The target was a Bacillota protein containing a polymerase/histidinol phosphatase N-terminal domain.

Target sequence: MTGFADLHIHSTASDGKLAPGQVVALGKEMGFRCLALADHDSVGGLEEALAAGNEQGVEVLPCVELSTLYNGGEVHILGYFIDWRSAKLLNKLKQIMDCRIERARQMVDKLGKLGLDVTWEEVISRAGSSFVGRLHIAQVLMGKKYISEIKEAFTEAFIGKNGRAYVERYEISPDEAIEVIRNAGGVAVLAHPGFFKKNAKMEDSDIRYLAGKGLQGVEVWHTKHTEEDVQRYKAIAESLNLVITGGSDCHGGNTGEILMGKIKLPYAYVEKLKELRF

Starting minibinder, 91 residues: MSSQGSSFFDRLSKETFRNYLQLFIFFYEKEYGSRGRESLRLLRRFLRIWEANSDSPDLSADSVRRRFSSSERRRLDELMDEFRDFIYFIL

Predicted structure:
């Protein structure tokens, strides 16, 4: 049996449109043999997705996509076959979120020391169920007429980079993400190296560095990769004995287009990925 | 099937969406300048339509998207994908 996989899909457990079970149903409808649910910094969708996969006869791989900072840019590390019920993993994910919240609280404290009447309660009220960040602080500043436009908050006067109330952003490094994934029994794979925020793509030396830190694979096929990217990253992965994956990075149509179906990874690559499990 | 679920953008209030889009446009212009002229034209038009329809109960990212030509939608979808990333990771 050959069949195809999509190893990079998001759900409502992070920034996707479809519930985890709906992601699996879509994959079955499209004829996929194997799917991986890879929500941002969350394993909250995995129980539902795995159950739906068992019910519908679709193999679902437990996965997470960890956000990291590398040389001032965002790098994502996928973790396949993670022990998503591990207290150690769950505590680390919580720690990452707590650091983001604490940063926001520290910026509110700094604004207070500058004499601005911004309270933590007001900021968390604006955030509701979403992640608390600088936008919510800016909305409070604007609501209290300290600024007339949201962009004014992102200046030296307030919470812009190097601003009077700015607190340096903390995220884990790719090195830490690889360690977290491997300690959870997972396989660490570099996500979409050809696409990081419209900025520079990953250089060969960066991938080599991460391989030395225990990175085990590279996502070669991705909706944002050109044919040149595919050839480049396939060659790099082969030279470093890294496994190769592929996925659509589908979010269920948030942008109007459903990306699932655009990348059909031959199942043989899933078999190679499984060999690294043990 | 694509109409099922709740878009990430639909989970934001209309005011919050507008504020994020305004901010995204600001940073996009700072980063790309003249290289981003066409993209900025699309984003600014999107924002204008959003603001002009702020009282409509049917306002959504999808309803505004449908006001663009099919040739513009391809690039717009890429920009909205970048915008979603911006919202999720700019903390």
């Amino acid at each position: 049996m050959t069949g195809f996989a999509d190893l990079h899909i998001h759900s409502t457990a992070s920034d996707g449109k479809l519930a985890p079970g709906q992601v699996v149903a879509l994959g079955k409808e499209m004829g996929f043999r194997c799917l991986a649910l890879a929500d941002h910094d969350s394993v909250g969708g995995l129980e539902e997705a795995l159950a739906a996969g068992n019910e519908q006869g679709v193999e679902v791989l437990p996965c997470v996509e960890l956000s990291t900072l590398y040389n001032g840019g965002e790098v994502h590390i996928l973790g396949y076959f993670i022990d998503w019920r591990s207290a150690k993993l769950l505590n680390k994910l919580k720690q990452i979120m707590d650091c983001r919240i604490e940063r926001a609280r520290q910026m509110v404290d700094k604004l207070g020391k500058l004499g601005l009447d911004v309270t933590w309660e007001e900021v968390i009220s604006r955030a509701g169920s979403s992640f608390v960040g600088r936008l919510h602080i800016a909305q409070v500043l604007m609501g209290k007429k300290y600024i007339s436009e949201i962009k004014e908050a992102f200046t030296e006067a307030f919470i812009g980079k190097n601003g009077r109330a700015y607190v340096e952003r903390y995220e884990i490094s790719p090195d830490e993400a690889i360690e977290v994934i491997r300690n959870a029994g997972g396989v660490a794979v570099l996500a979409h190296p050809g696409f990081f925020k419209k900025n520079a793509k990953m250089e060969d030396s960066d991938i080599r560095y991460l391989a030395g830190k225990g990175l085990q694979g590279v996502e070669v096929w991705h909706t944002k990769h050109t044919e040149e990217d595919v050839q480049r990253y396939k060659a790099i992965a082969e030279s470093l004995n890294l496994v190769i994956t592929g996925g659509s990075d589908c979010h269920g149509g948030n942008t109007g287009e459903i990306l699932m179906g655009k990348i059909k990874l031959p199942y043989a690559y899933v078999e190679k990925l499984k060999e690294l499990r043990f | 099937m694509s109409s099922q679920g709740s878009s990430f953008f639909d989970r934001l209030s209309k005011e919050t969406f507008r504020n994020y889009l305004q901010l995204f446009i600001f940073f996009y212009e700072k980063e790309y300048g003249s290289r981003g002229r066409e993209s900025l034209r699309l984003l600014r038009r999107f924002l204008r339509i959003w603001e002009a329809n702020s009282d409509s109960p049917d306002l959504s990212a999808d309803s505004v998207r449908r006001r663009f030509s099919s040739s513009e939608r391809r690039r717009l979808d890429e920009l909205m994908d970048e915008f979603r990333d911006f919202i999720y990771f700019i903390l």

The site was formed largely by loops. It combined a polar region around target D15, H40, E74, H251 and N254 with a hydrophobic surface made by target F131, L135, I150 and F154. All structures and outcomes described here were computed, and none was measured. Each design was made from the running best and compared with it.

## Design 1: D77→T + L91→V

Binder D77, in helix 4, grazed target T255 and E257. The terminal L91 rested on target F131 and hydrogen-bonded to target R103 through its backbone. With both replaced, predicted binding was unchanged, and neither substitution was kept. T77 lay against target E257, while V91 retained leucine's contacts and added target R134 and R169, with no evident benefit.

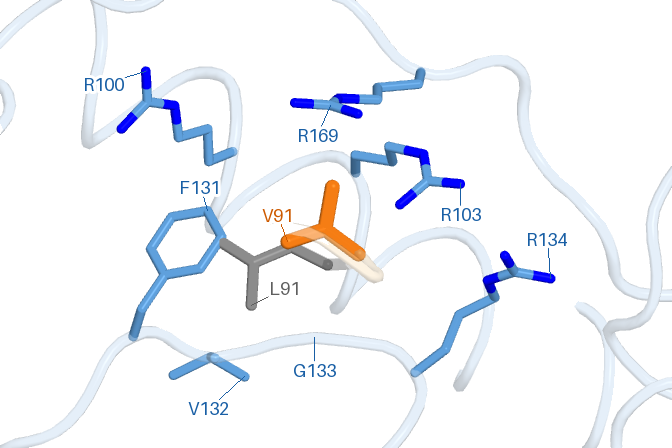
Binder L91→V, with the old side chain gray, the new one orange, and target residues including R103, F131, R134 and R169 blue. Only one of the repeated predictions is pictured each time, with dashes for its possible hydrogen bonds; a bond that most other predictions lack is treated as absent in the text.

## Design 2: S3→L

Binder S3, in the N-terminal loop, had no consistent partner. Leucine was predicted to be harmless and was not carried forward. It reached target L26, but binder S7 lost its hydrogen bond to target N254, so small gains and losses may have cancelled.

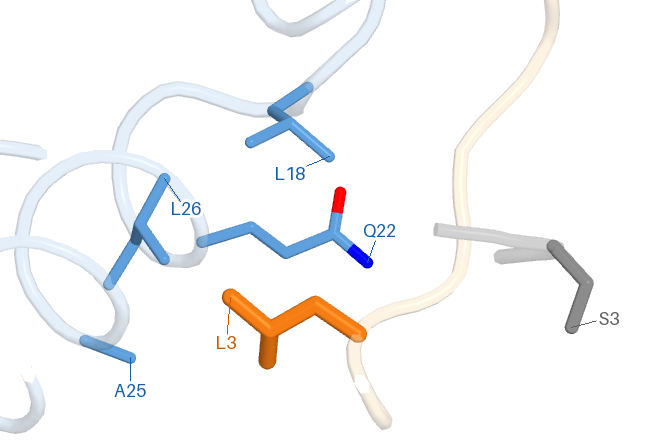
Binder S3→L near target Q22 and L26, with the old binder superimposed on the new pose.

## Design 3: S6→W + Y32→Q

Binder S6, in the same loop, formed a backbone-to-backbone hydrogen bond with target K17, and Y32 in helix 1 leaned on target K198. Computed binding went down sharply. The binder could not be placed reliably, leaving no contacts from which to apportion the loss.

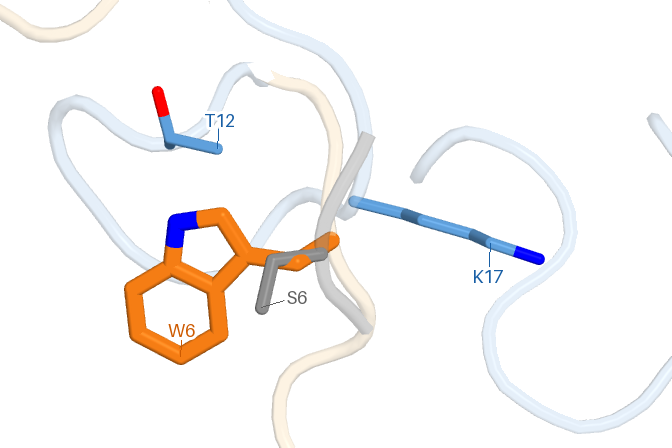
Binder S6→W with target T12 and K17.

## Design 4: S6→W

The serine paired with target K17 was next replaced alone. Predicted binding was greatly reduced, again without a dependable placement. Tryptophan was therefore enough to cause a large loss, perhaps because its bulky ring could not fit where the two backbones met.

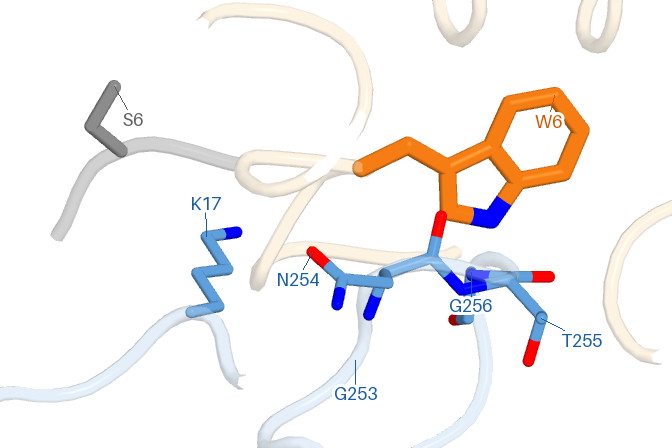
Binder S6→W, superimposed on the earlier design's pose, near target K17 and N254.

## Design 5: Y88→R

Binder Y88, in helix 4, lay against target D15 and H40. The arginine variant was predicted to bind more tightly and became the running best. R88 preserved both contacts and added a salt bridge to target D15. A long, positively charged side chain probably suited this acidic neighbourhood better than a neutral ring.

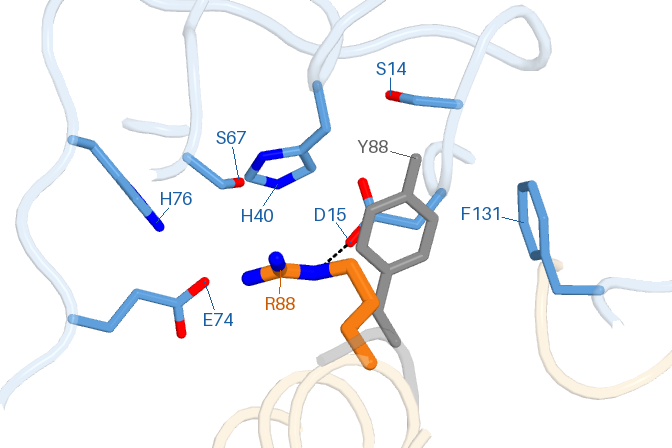
Binder Y88→R among target D15, H40 and E74.

## Design 6: S6→Q + L23→F

Binder S6 paired with the backbone of target K17, while L23 in helix 1 sat against target K151 and F154. The combination was predicted to be very harmful. Q6 kept the backbone bond, but F23 lost target K151, and helix 1 gave up contacts with target R126, Q139 and I150. The larger ring may have displaced the helix.

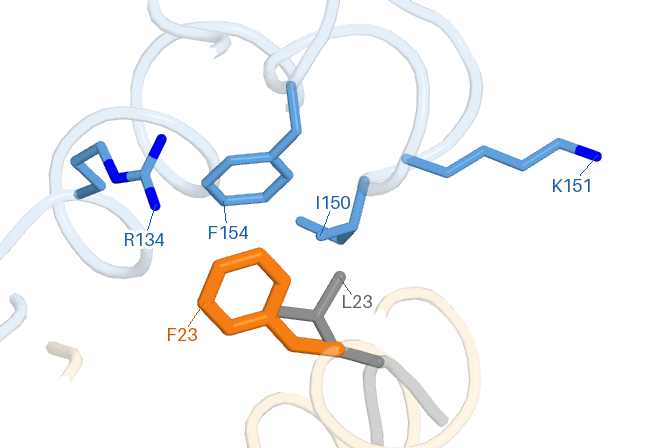
Binder L23→F beside target I150, K151 and F154.

## Design 7: R74→K

Binder R74, in helix 4, made no lasting contact with the target. Lysine left predicted binding unchanged and was not retained. It found no partner either, consistent with a charge-preserving exchange outside the interface.

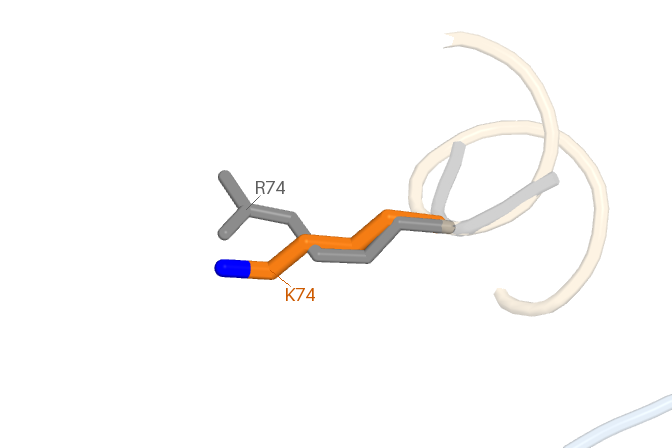
Binder R74→K, with no target residue near enough to be drawn.

## Design 8: L23→F

The leucine touching target K151 and F154 was now substituted on its own. Computed binding fell steeply. F23 touched target L135 and F154 but left K151, and binder N19, D77 and I90 each lost a contact. The position apparently required leucine's size and shape as well as hydrophobicity. This substitution could account for the loss in design 6, leaving the effect of S6→Q unresolved.

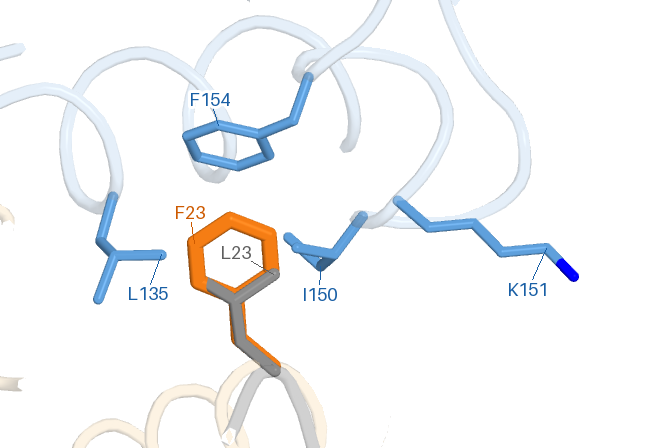
Binder L23→F with target L135, I150, K151 and F154.

## Design 9: S7→L + R11→H + R88→K

In the binder's N-terminal loop, S7 hydrogen-bonded to target N254, and R11 to the backbone of target T12, S14 and G16. Binder R88 contacted target D15 and H40. This design was predicted to bind far more weakly.

The binder shifted, with L7 moving to target F131, H11 left without a steady partner, and S6 and F8 losing their contacts. K88 still formed a salt bridge with target D15, so the loop substitutions were the likelier cause, although none was isolated.

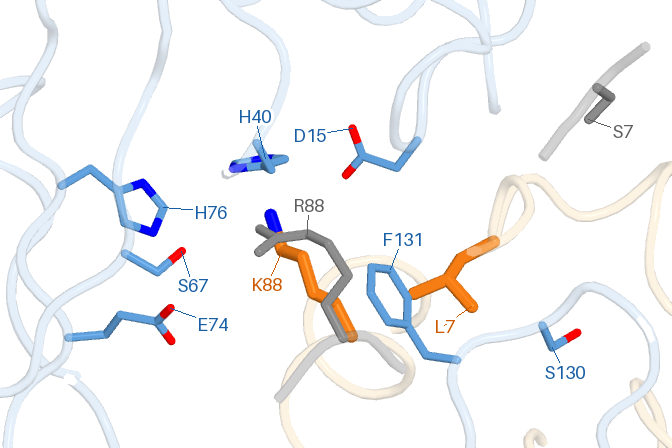
Binder R88→K and S7→L with target D15, H40 and F131.

## Design 10: N19→Q + R65→Y

Binder N19, in helix 1, touched target L135 and I150. R65, in helix 3, lay against target T255 and hydrogen-bonded to its backbone. Predicted binding was improved, and both substitutions joined R88 in the running best.

Q19 kept target I150 and gained a hydrogen bond to target Q139, plausibly through its extra length, while Y65 covered target T255 and G256. Either could have offset the lost salt bridge between binder E15 and target R126.

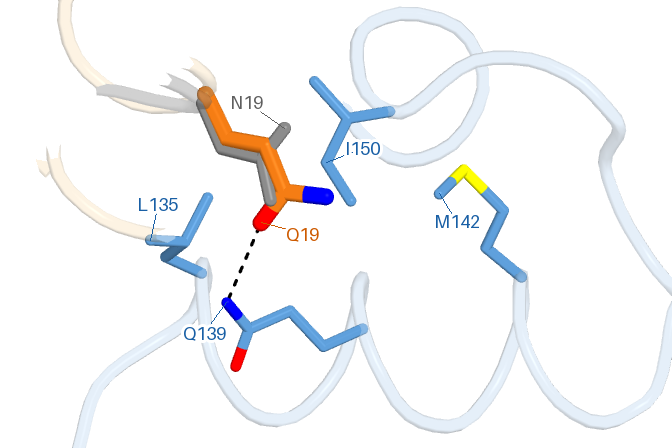
Binder N19→Q near target L135, Q139 and I150.

## Design 11: Q19→R + R88→Q

Binder Q19 hydrogen-bonded to target Q139, and R88 engaged target D15 and H40. Replacing both greatly reduced predicted binding. R19 touched target L135 and I150 without bonding to Q139. Q88 lost target H40 and exchanged the salt bridge with D15 for a hydrogen bond. Losing the charge probably mattered, but the two effects could not be separated.

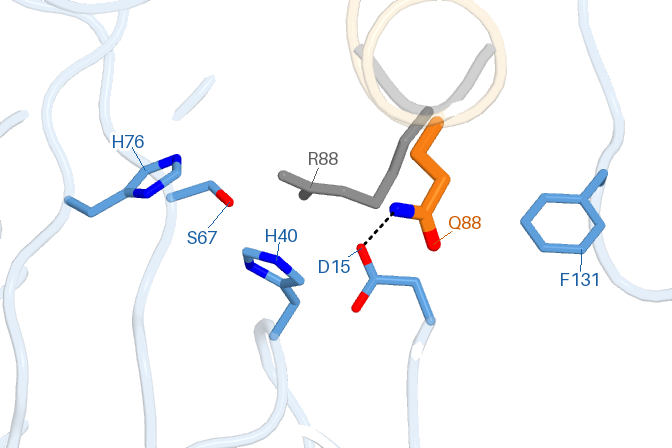
Binder R88→Q beside target D15 and H40.

## Design 12: Q4→L + F26→D + L91→M

Binder Q4 brushed target K17, L18 and Q22, F26 in helix 1 rested on target K151, and the backbone of L91 bonded to target R134. Together the substitutions were predicted to be strongly harmful.

L4 had no stable partner, D26 scarcely reached target K151, and binder S6 and S7 lost their hydrogen bonds. M91 contacted target R103, F131 and G133. A loosened loop or the missing ring at position 26 may have been responsible, and aspartate formed no compensating salt bridge with the lysine.

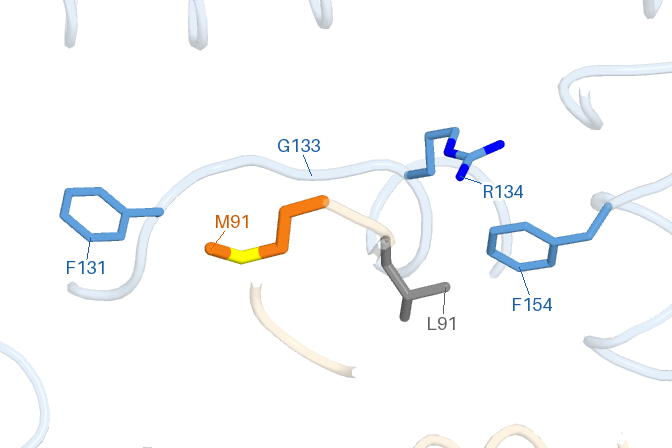
Binder L91→M near target F131, G133 and R134.

## Design 13: R11→L + E82→D + R84→L

Binder R11 held the backbone of target T12, S14 and G16. In helix 4, E82 had no regular partner, whereas R84 made a salt bridge with target D15 and a hydrogen bond with target H251. Computed binding went down markedly.

L11 lost its hold, and D82 and L84 only skimmed the target. Leucine cannot supply arginine's charge or side-chain hydrogen bonds, so removing one or both arginines probably caused the decline.

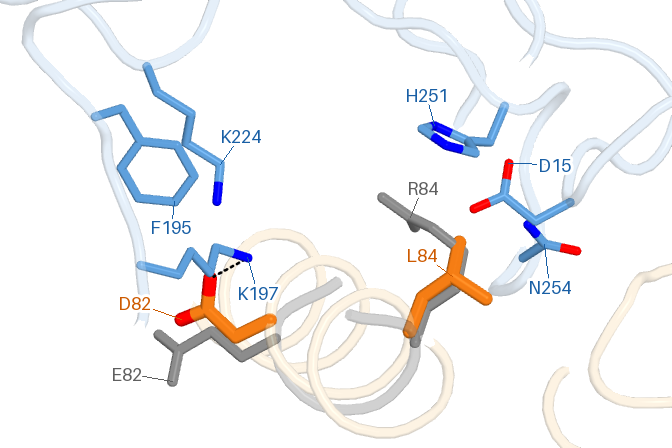
Binder R84→L and E82→D with target D15, K197 and H251.

## Design 14: F26→Y + F89→R + L91→Q

Binder F26 touched target K151, F89 in helix 4 lay against target E74 and R169, and the backbone of L91 bonded to target R134. The set was predicted to be helpful, and all three entered the running best.

Y26 preserved the ring contact. R89 formed a salt bridge with target E74 and hydrogen bonds with target N199 and the K198 backbone. Q91 rested on target F131, its backbone bonding to target R103 and R134. Charge complementarity at position 89 was a plausible explanation, though it was not tested alone.

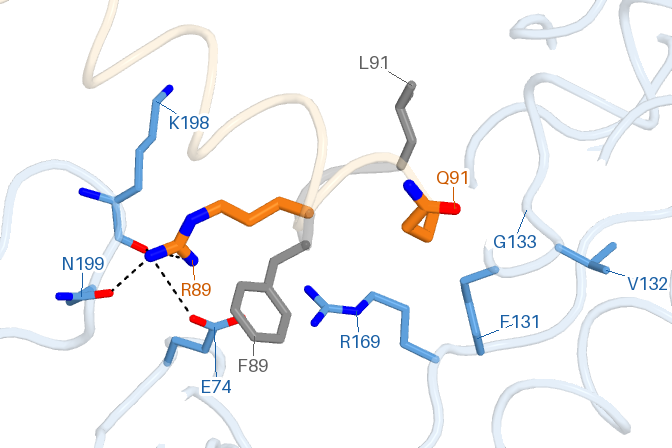
Binder L91→Q and F89→R among target E74, F131, K198 and N199.

## Design 15: F8→L + Q19→V

Binder F8, in the N-terminal loop, lay against target D15 and bonded through its backbone to target N254. Q19 contacted target Q139 and I150. The variant was predicted to bind much more weakly. L8 kept only the backbone bond. V19 touched target L135 and I150, but neither it nor binder T16 bonded to target Q139. Loss of the ring, the hydrogen bonds or both could explain the result.

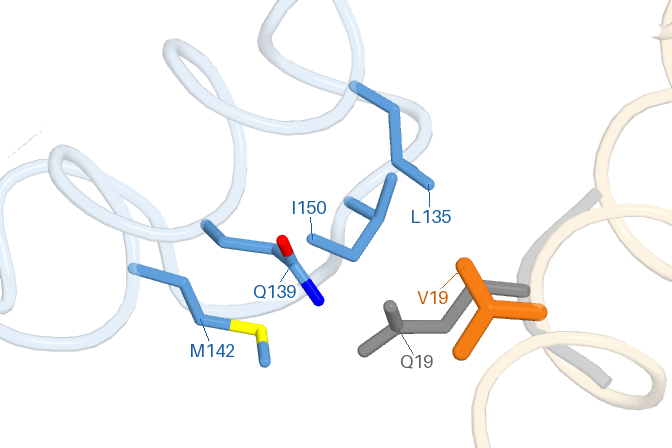
Binder Q19→V beside target L135, Q139 and I150.

## Preferences of the site

Design 14 was the best overall. It carried N19→Q + F26→Y + R65→Y + Y88→R + F89→R + L91→Q and was predicted to bind far more tightly than the starting binder, with a confidently modelled interface.

Final sequence: MSSQGSSFFDRLSKETFRQYLQLFIYFYEKEYGSRGRESLRLLRRFLRIWEANSDSPDLSADSVYRRFSSSERRRLDELMDEFRDFIRRIQ

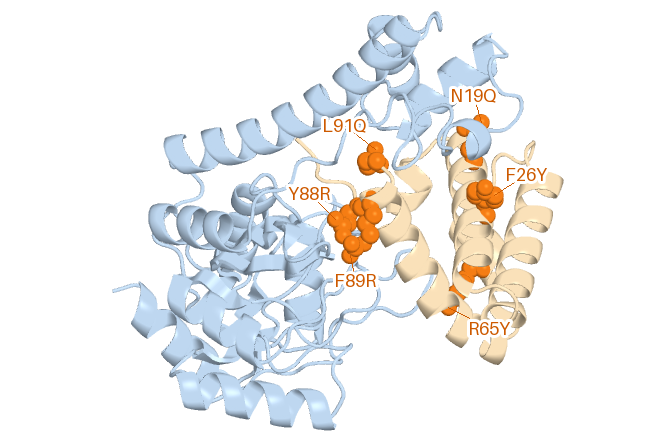
The final complex, with the target pale blue, the binder pale orange and side chains differing from the start shown as orange spheres.

The predictions favored arginines at binder positions 84, 88 and 89, facing the target's acidic residues. In the final model R84 paired with target D15, while R88 and R89 both paired with target E74. Only Y88→R was predicted to help in isolation.

In helix 1, they favored leucine at 23 against the hydrophobic surface, glutamine at 19 within reach of target Q139, and an aromatic ring at 26 against target K151. In the N-terminal loop, they favored serines at 6 and 7, phenylalanine at 8, and arginine at 11 to hold the target's backbone. Tyrosine was accommodated at 65, and position 91, which bonded through its backbone, accepted leucine, valine or glutamine.

The clearest substitutions to avoid were S6→W and L23→F, each predicted to be very harmful alone. Combinations that stripped hydrogen-bonding side chains from binder positions 7, 11, 19 or 84 were also strongly disfavored.